The target is a bacterial CoA-binding domain-containing protein, possibly just one domain of it.

Target sequence: MNHDSYTSDYLRDILSETRTIAVVGASPKPERPSYGVIQFLIACGYEVIPVNPGFAGKTILGQTVHASLADVPAVDMVDVFRNSDAVGGVVDEVLAMPELPKLIWMQIGVRNDEAAARAEAEGIKVGMNRCPKIDYPRVMKR

Starting binder sequence: SAEKEFEDLLKSIYDKMGLSISFEEFKKLAISFFPDDYEEVDEMDAEDKQELRNFLKELAKFIKQQ

All structures and binding effects described here are computed predictions, not measurements.

## Positions 40 and 58

Q: In predicted binding, is the binder variant E40L+E58N an improvement or a regression over the starting design?

A: An improvement, and both changes carry forward. Binder loop residue Glu40 sits near the target's like-charged Glu31, whereas Leu40 rests against target Pro30 and Glu31. In binder helix 3, Asn58 touches target Gly109, as the glutamate does. Relief of charge repulsion is a plausible reason, though either change could contribute.

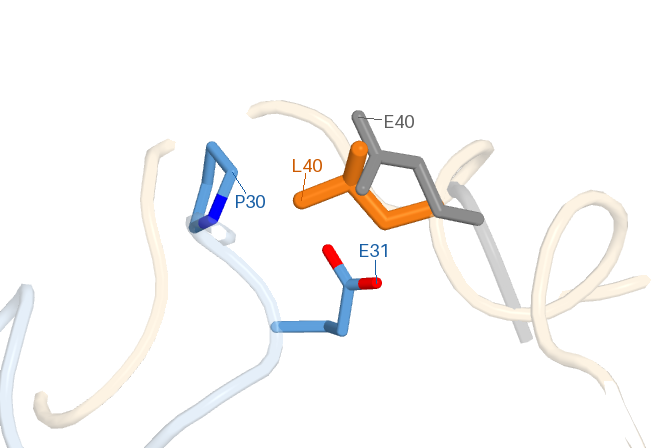
E40L beside target Pro30 and Glu31, with the old side chain gray, the new one orange and target residues blue. Dashes in these pictures mark polar contacts in a single prediction; the text counts only contacts that most of the models share.

## Positions 38, 52 and 53

Q: Would Y38P+L52M+R53K be a gain or a loss for binding?

A: A predicted gain, making this the best design so far. Neither binder loop position 38 nor helix 3 positions 52 and 53 hold a steady target contact, before or after. Nearby, binder Pro35 picks up packing against target Glu31 while binder Leu40 gives it up. Proline may reshape the loop, but the contacts offer no clear explanation.

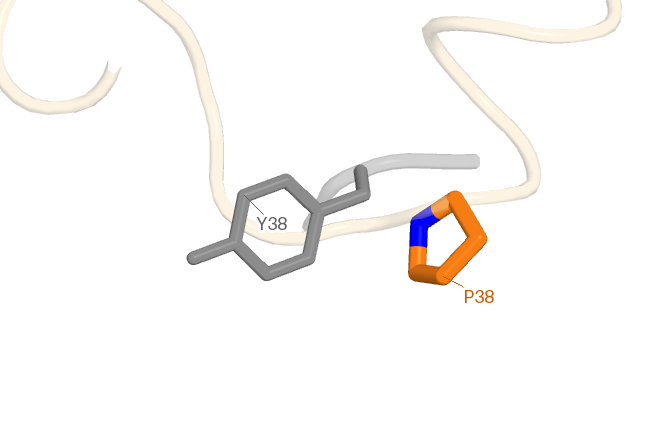
Y38P, with no target residue near enough to draw.

## Positions 29 and 62

Q: Is the target expected to be bound less tightly after L29Y+F62D?

A: Yes, far less tightly, so the changes are dropped. Binder Leu29 in helix 2 meets target Ile134, and binder Phe62 in helix 3 lies against target Ile108, Arg130 and Ile134. The variant cannot be placed reliably. A charged aspartate probably suits these isoleucines poorly, and the larger tyrosine may add crowding.

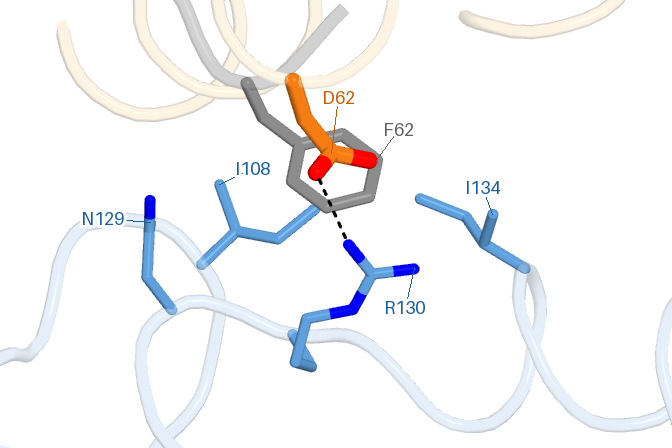
F62D with target Ile108, Asn129, Arg130 and Ile134.

## Positions 48 and 51

Q: Does D48Y+E51D make the binder less effective?

A: Yes, it is predicted to bind far less well and is set aside. In helix 3, binder Asp48 forms salt bridges with target Lys29 and Arg32, and binder Glu51 leans on that arginine. The new arrangement is uncertain, but tyrosine cannot supply the negative charge, and a shorter side chain at 51 may not reach as well.

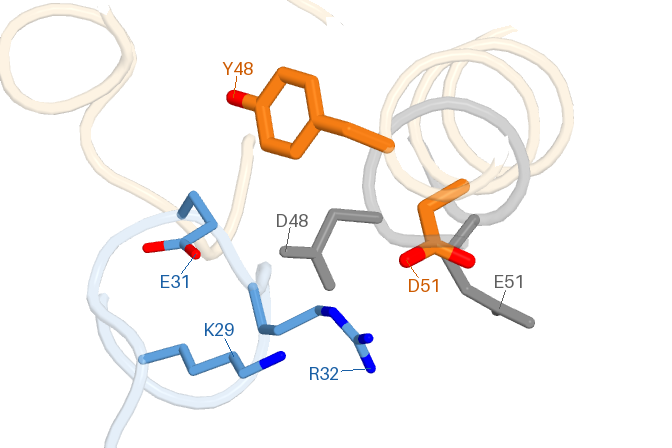
D48Y+E51D laid onto the earlier design's pose, with target Lys29, Glu31 and Arg32.

## Positions 32 and 35

Q: Suppose S32E+P35H were present. Would this be a poorer binder?

A: Yes, a much poorer one by prediction, and neither change stays. Binder position 32 in helix 2 keeps its backbone hydrogen bond to target Lys133. In the binder loop, Pro35 touches target Pro30 and Glu31, while His35 reaches only the proline. Binder Leu29 also loses target Ile134, which suggests a disturbance extending into helix 2.

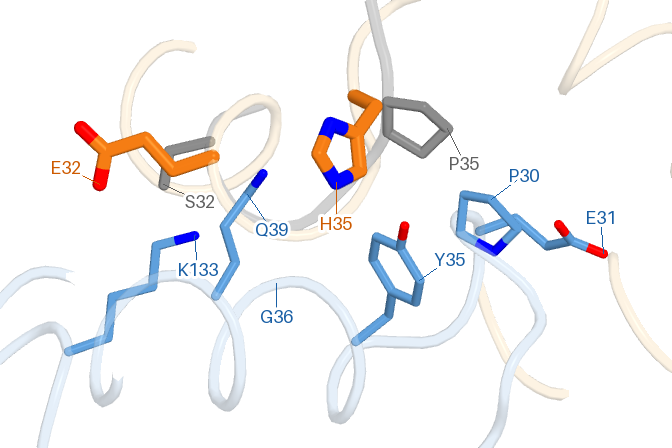
S32E+P35H with target Pro30, Glu31, Tyr35, Gly36, Gln39 and Lys133.

## Positions 48 and 62

Q: Is D48E+F62W an improvement or a regression over the best design so far?

A: A large regression in computed binding, so it is discarded. Binder Glu48 keeps the salt bridge to target Lys29 but loses target Arg32, which pairs with binder Glu51 instead. Binder Trp62 still meets target Ile108 and Ile134, but trades target Arg130 for Asn129, hydrogen bonding to its backbone. The changes preserve charge and aromatic character, so exact size seems to matter at one or both sites.

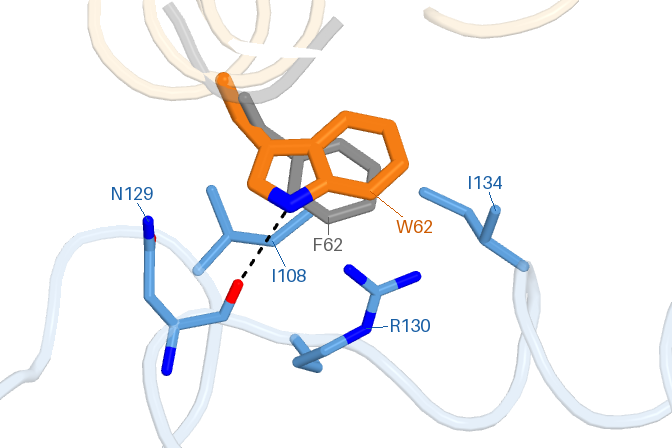
F62W with target Ile108, Asn129, Arg130 and Ile134.

## Positions 41 and 43

Q: Would V41L+E43K be a gain or a loss for binding?

A: A modelled gain, and this becomes the best design so far. These binder loop positions have no lasting contact with the target in either form, so direct interactions do not explain it. Lysine makes an acidic loop less negative, which might help near target Glu31, and leucine might alter the loop's own packing.

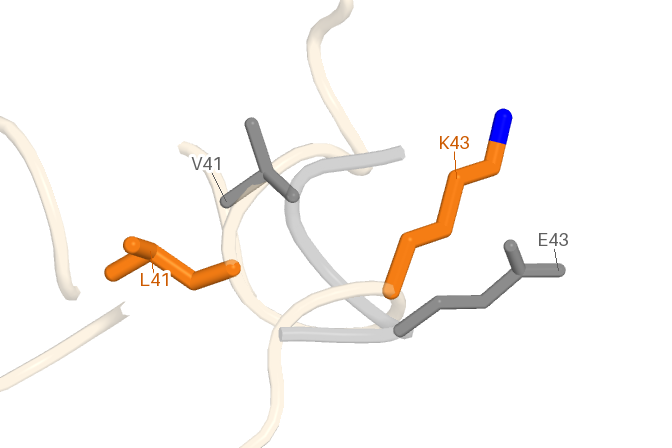
V41L+E43K, with no target residue close enough to show.

## Positions 44 and 62

Q: Will the target be bound less tightly after M44H+F62Q?

A: Yes, far less tightly in the prediction, and the variant is dropped. Binder loop residue Met44 lies against target Glu31, while binder Phe62 covers target Ile108 and Ile134. Both replacements are more polar, and no dependable arrangement emerges. Loss of nonpolar packing is a reasonable inference.

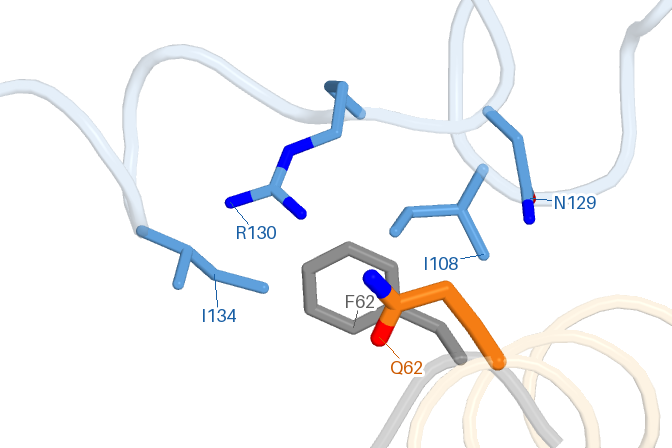
F62Q with target Ile108, Asn129, Arg130 and Ile134.

## Positions 55 and 59

Q: Does F55V+L59S render the binder less effective?

A: Yes, predicted binding is far weaker, and neither change is kept. In helix 3, binder Phe55 sits against target Pro33, and binder Leu59 grazes target Ile108 and Ile134. The variant's placement is unresolved. Both changes remove hydrophobic bulk, which may weaken the contact surface or the binder's own core.

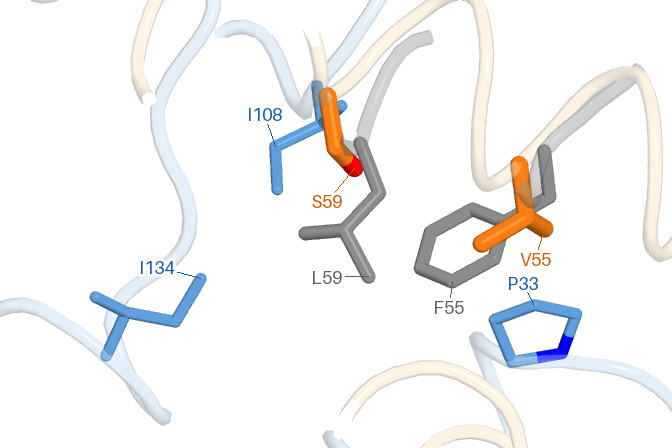
F55V+L59S laid onto the earlier design's pose, with target Pro33, Ile108 and Ile134.

## Positions 35, 47 and 55

Q: Suppose the binder carried P35E+E47N+F55L. Would it bind more poorly?

A: Yes, much more poorly as modelled, so these changes are left behind. Beforehand, binder Pro35 meets target Pro30 and Glu31, binder Glu47 in helix 3 brushes target Arg32, and binder Phe55 covers target Pro33. The new contacts cannot be assigned with confidence. Binder Glu35 might repel target Glu31, and leucine lacks the flat ring that packs well against proline.

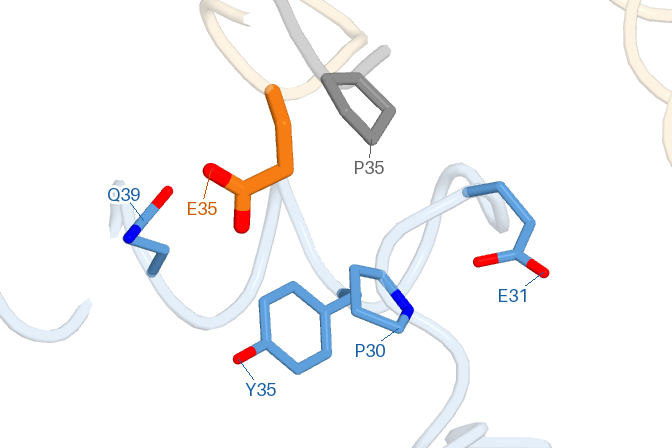
P35E with target Pro30, Glu31, Tyr35 and Gln39.

## Positions 35 and 51

Q: For binding, is P35I+E51Y an improvement or a regression?

A: A large predicted regression, and it is not retained. Binder Tyr51 keeps the glutamate's contact with target Arg32 and adds target Pro33, but binder Ile35 loses the proline's hold on target Pro30 and Glu31. The added packing apparently cannot offset the lost loop contact, the lost charge beside the arginine, or both.

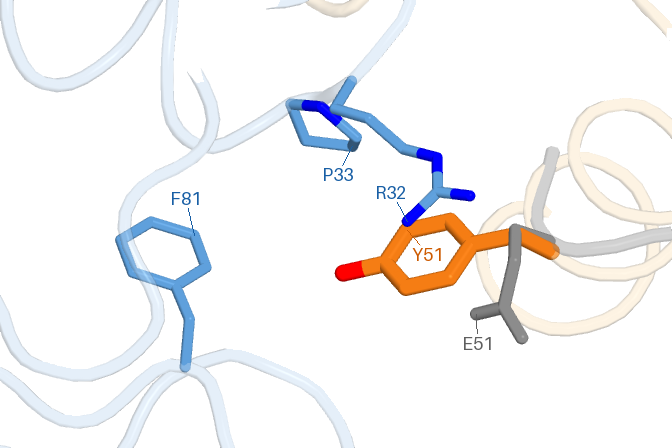
E51Y with target Arg32, Pro33 and Phe81.

## Positions 40 and 58 again

Q: Would L40E+N58E be a gain or a loss for binding?

A: A predicted loss, so the binder keeps Leu40 and Asn58. Its Leu40 only skims target Glu31, and restoring glutamate puts like charges together again. Binder Asn58 touches target Ile108 and Gly109, while Glu58 meets only the glycine. This reversal supports the first variant's result, still without separating the two changes.

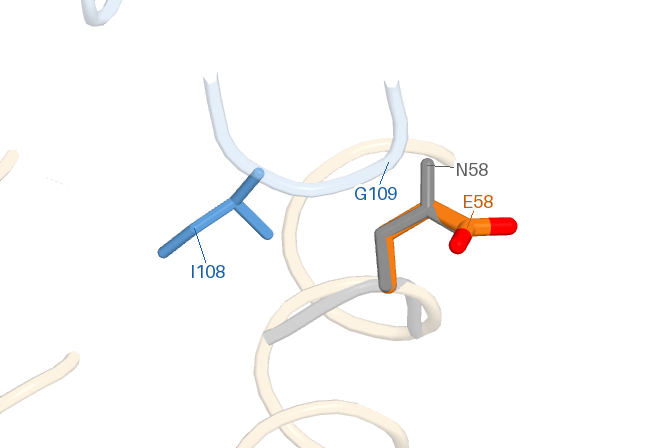
N58E with target Ile108 and Gly109.

## Positions 28 and 36

Q: Is the target expected to be held less tightly after K28E+D36L?

A: Yes, less tightly, and the variant is set aside. Binder position 28 in helix 2 and loop position 36 make no stable target contact with old or new side chains. However, binder Pro35 loses its packing against target Pro30, so the changes may act indirectly by shifting the loop.

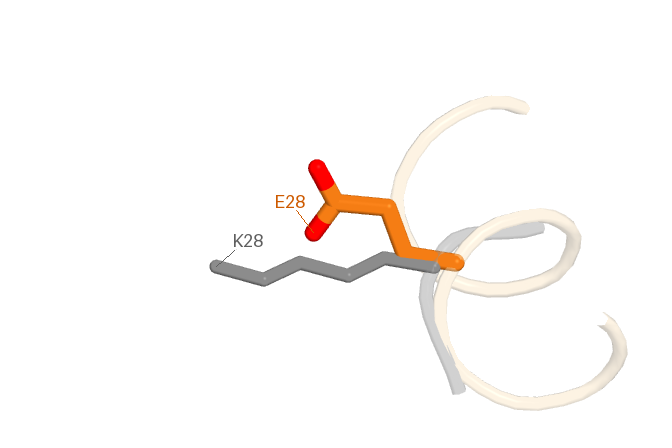
K28E, with no target residue near enough to draw.

## Positions 48 and 59

Q: Does D48Q+L59M make the binder less effective?

A: Yes, computed binding is far weaker, and both changes are dropped. Binder Gln48 hydrogen bonds to target Glu31 but forfeits the aspartate's salt bridges to target Lys29 and Arg32. Binder Met59 grazes target Ile108, no longer Ile134. Elsewhere, binder Glu51 pairs with target Arg32, and binder Gln65 loses its hydrogen bond to target Asn129. The salt bridges from position 48 seem worth more than relief from the nearby like charge.

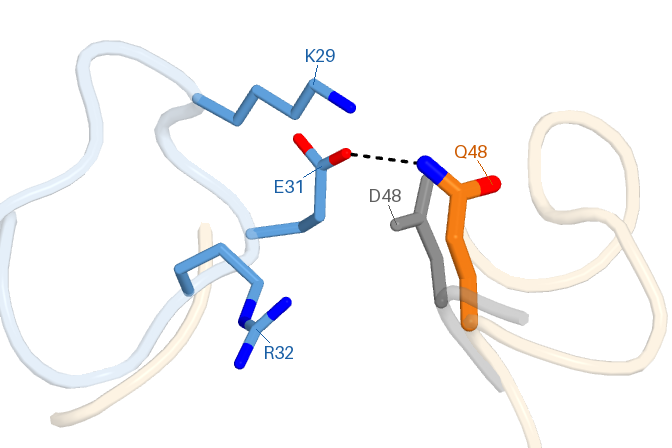
D48Q with target Lys29, Glu31 and Arg32.

## Positions 47, 48 and 55

Q: Suppose E47M+D48M+F55Y were present. Would this be a poorer binder?

A: Yes, a far poorer one by prediction, and it is discarded. The methionines remove the binder's negative charges near target Arg32, including the one paired with target Lys29. Tyrosine adds a hydroxyl to the ring that meets target Pro33. Lost charge pairing is a likely contributor, but the variant has no trustworthy placement to confirm it.

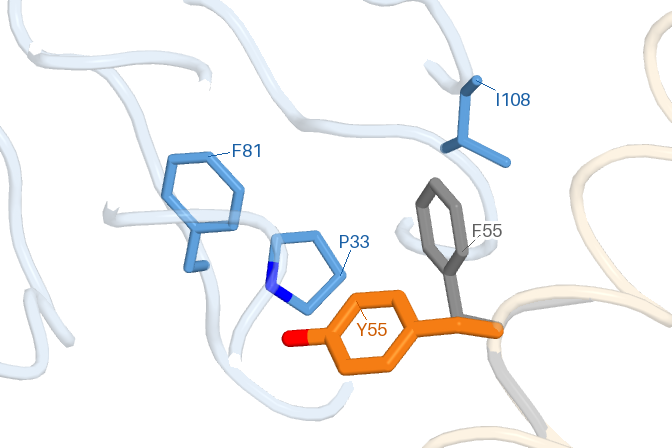
F55Y laid onto the earlier design's pose, with target Pro33, Phe81 and Ile108.

## Positions 35 and 55

Q: Is P35W+F55W an improvement or a regression over the best design so far?

A: A large regression in predicted binding, so neither change stays. Binder Trp55 still meets target Pro33, but binder Trp35 loses the proline's contacts with target Pro30 and Glu31, even as binder Leu40 settles against that glutamate. Every replacement tried at 35 accompanies a large loss, suggesting that proline's compact, rigid ring matters, although it is never changed alone.

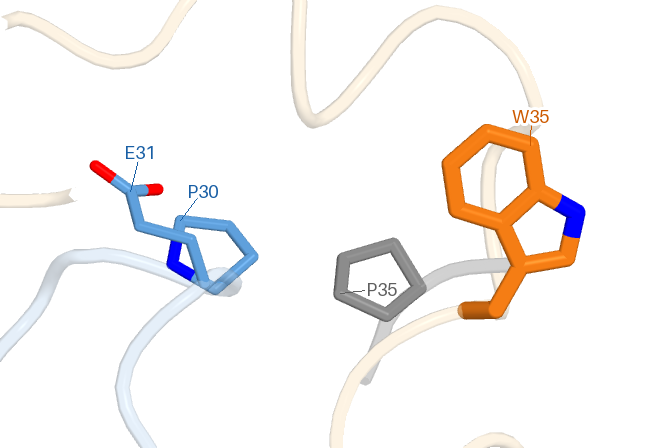
P35W with target Pro30 and Glu31.

## Positions 55 and 65

Q: Would F55N+Q65F be a gain or a loss for binding?

A: A large predicted loss, and the variant is dropped. Binder Asn55 still touches target Pro33, but with a smaller, polar side chain, and binder Phe34 loses its contact with that proline. In helix 3, binder Phe65 cannot make the glutamine's hydrogen bond to target Asn129 and finds no steady partner. Either change could account for the result.

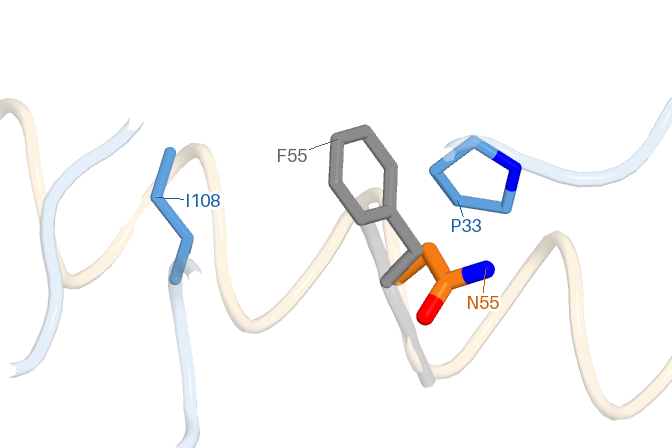
F55N with target Pro33 and Ile108.

## What this target wants

The best design overall carries Y38P+E40L+V41L+E43K+L52M+R53K+E58N. It is predicted to bind far better than the starting design, with a confidently modelled interface.

Final binder sequence: SAEKEFEDLLKSIYDKMGLSISFEEFKKLAISFFPDDPELLDKMDAEDKQEMKNFLKNLAKFIKQQ

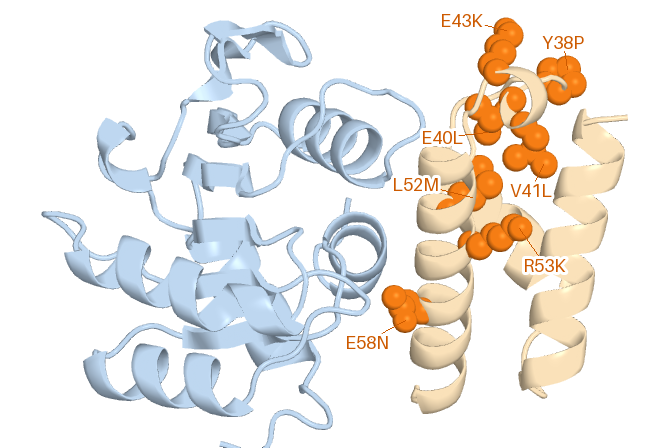
The whole final complex, with the target pale blue, the binder pale orange and side chains that differ from the start as orange spheres.

The predictions favor keeping the original anchors and adjusting their surroundings. Every variant combines changes, so preferences at single positions remain inferences.

For nonpolar packing, they favor phenylalanine at binder position 62, against target Ile108, Arg130 and Ile134, and at 55, against target Pro33. Binder Leu29 also meets target Ile134. The binder's Phe33, against target Val37, Cys131, Lys133 and Ile134, and its Phe34, against target Glu31 and Pro33, are never varied.

Along the target's charged loop, they favor a short acid, binder Asp48, pairing with target Lys29 and Arg32, with binder Glu51 alongside. Near target Glu31, they favor the binder's rigid Pro35 and uncharged Leu40 and Met44. Neutral binder Asn58 suits target Ile108 and Gly109, while binder Ser32, Gln65 and Gln66 hydrogen bond to target Lys133, Asn129 and Arg130 respectively, the first through a backbone interaction.

The predictions disfavor an acid at binder position 40, lengthening or neutralizing its Asp48, and replacing its Pro35, Phe55 or Phe62, even with a larger aromatic ring.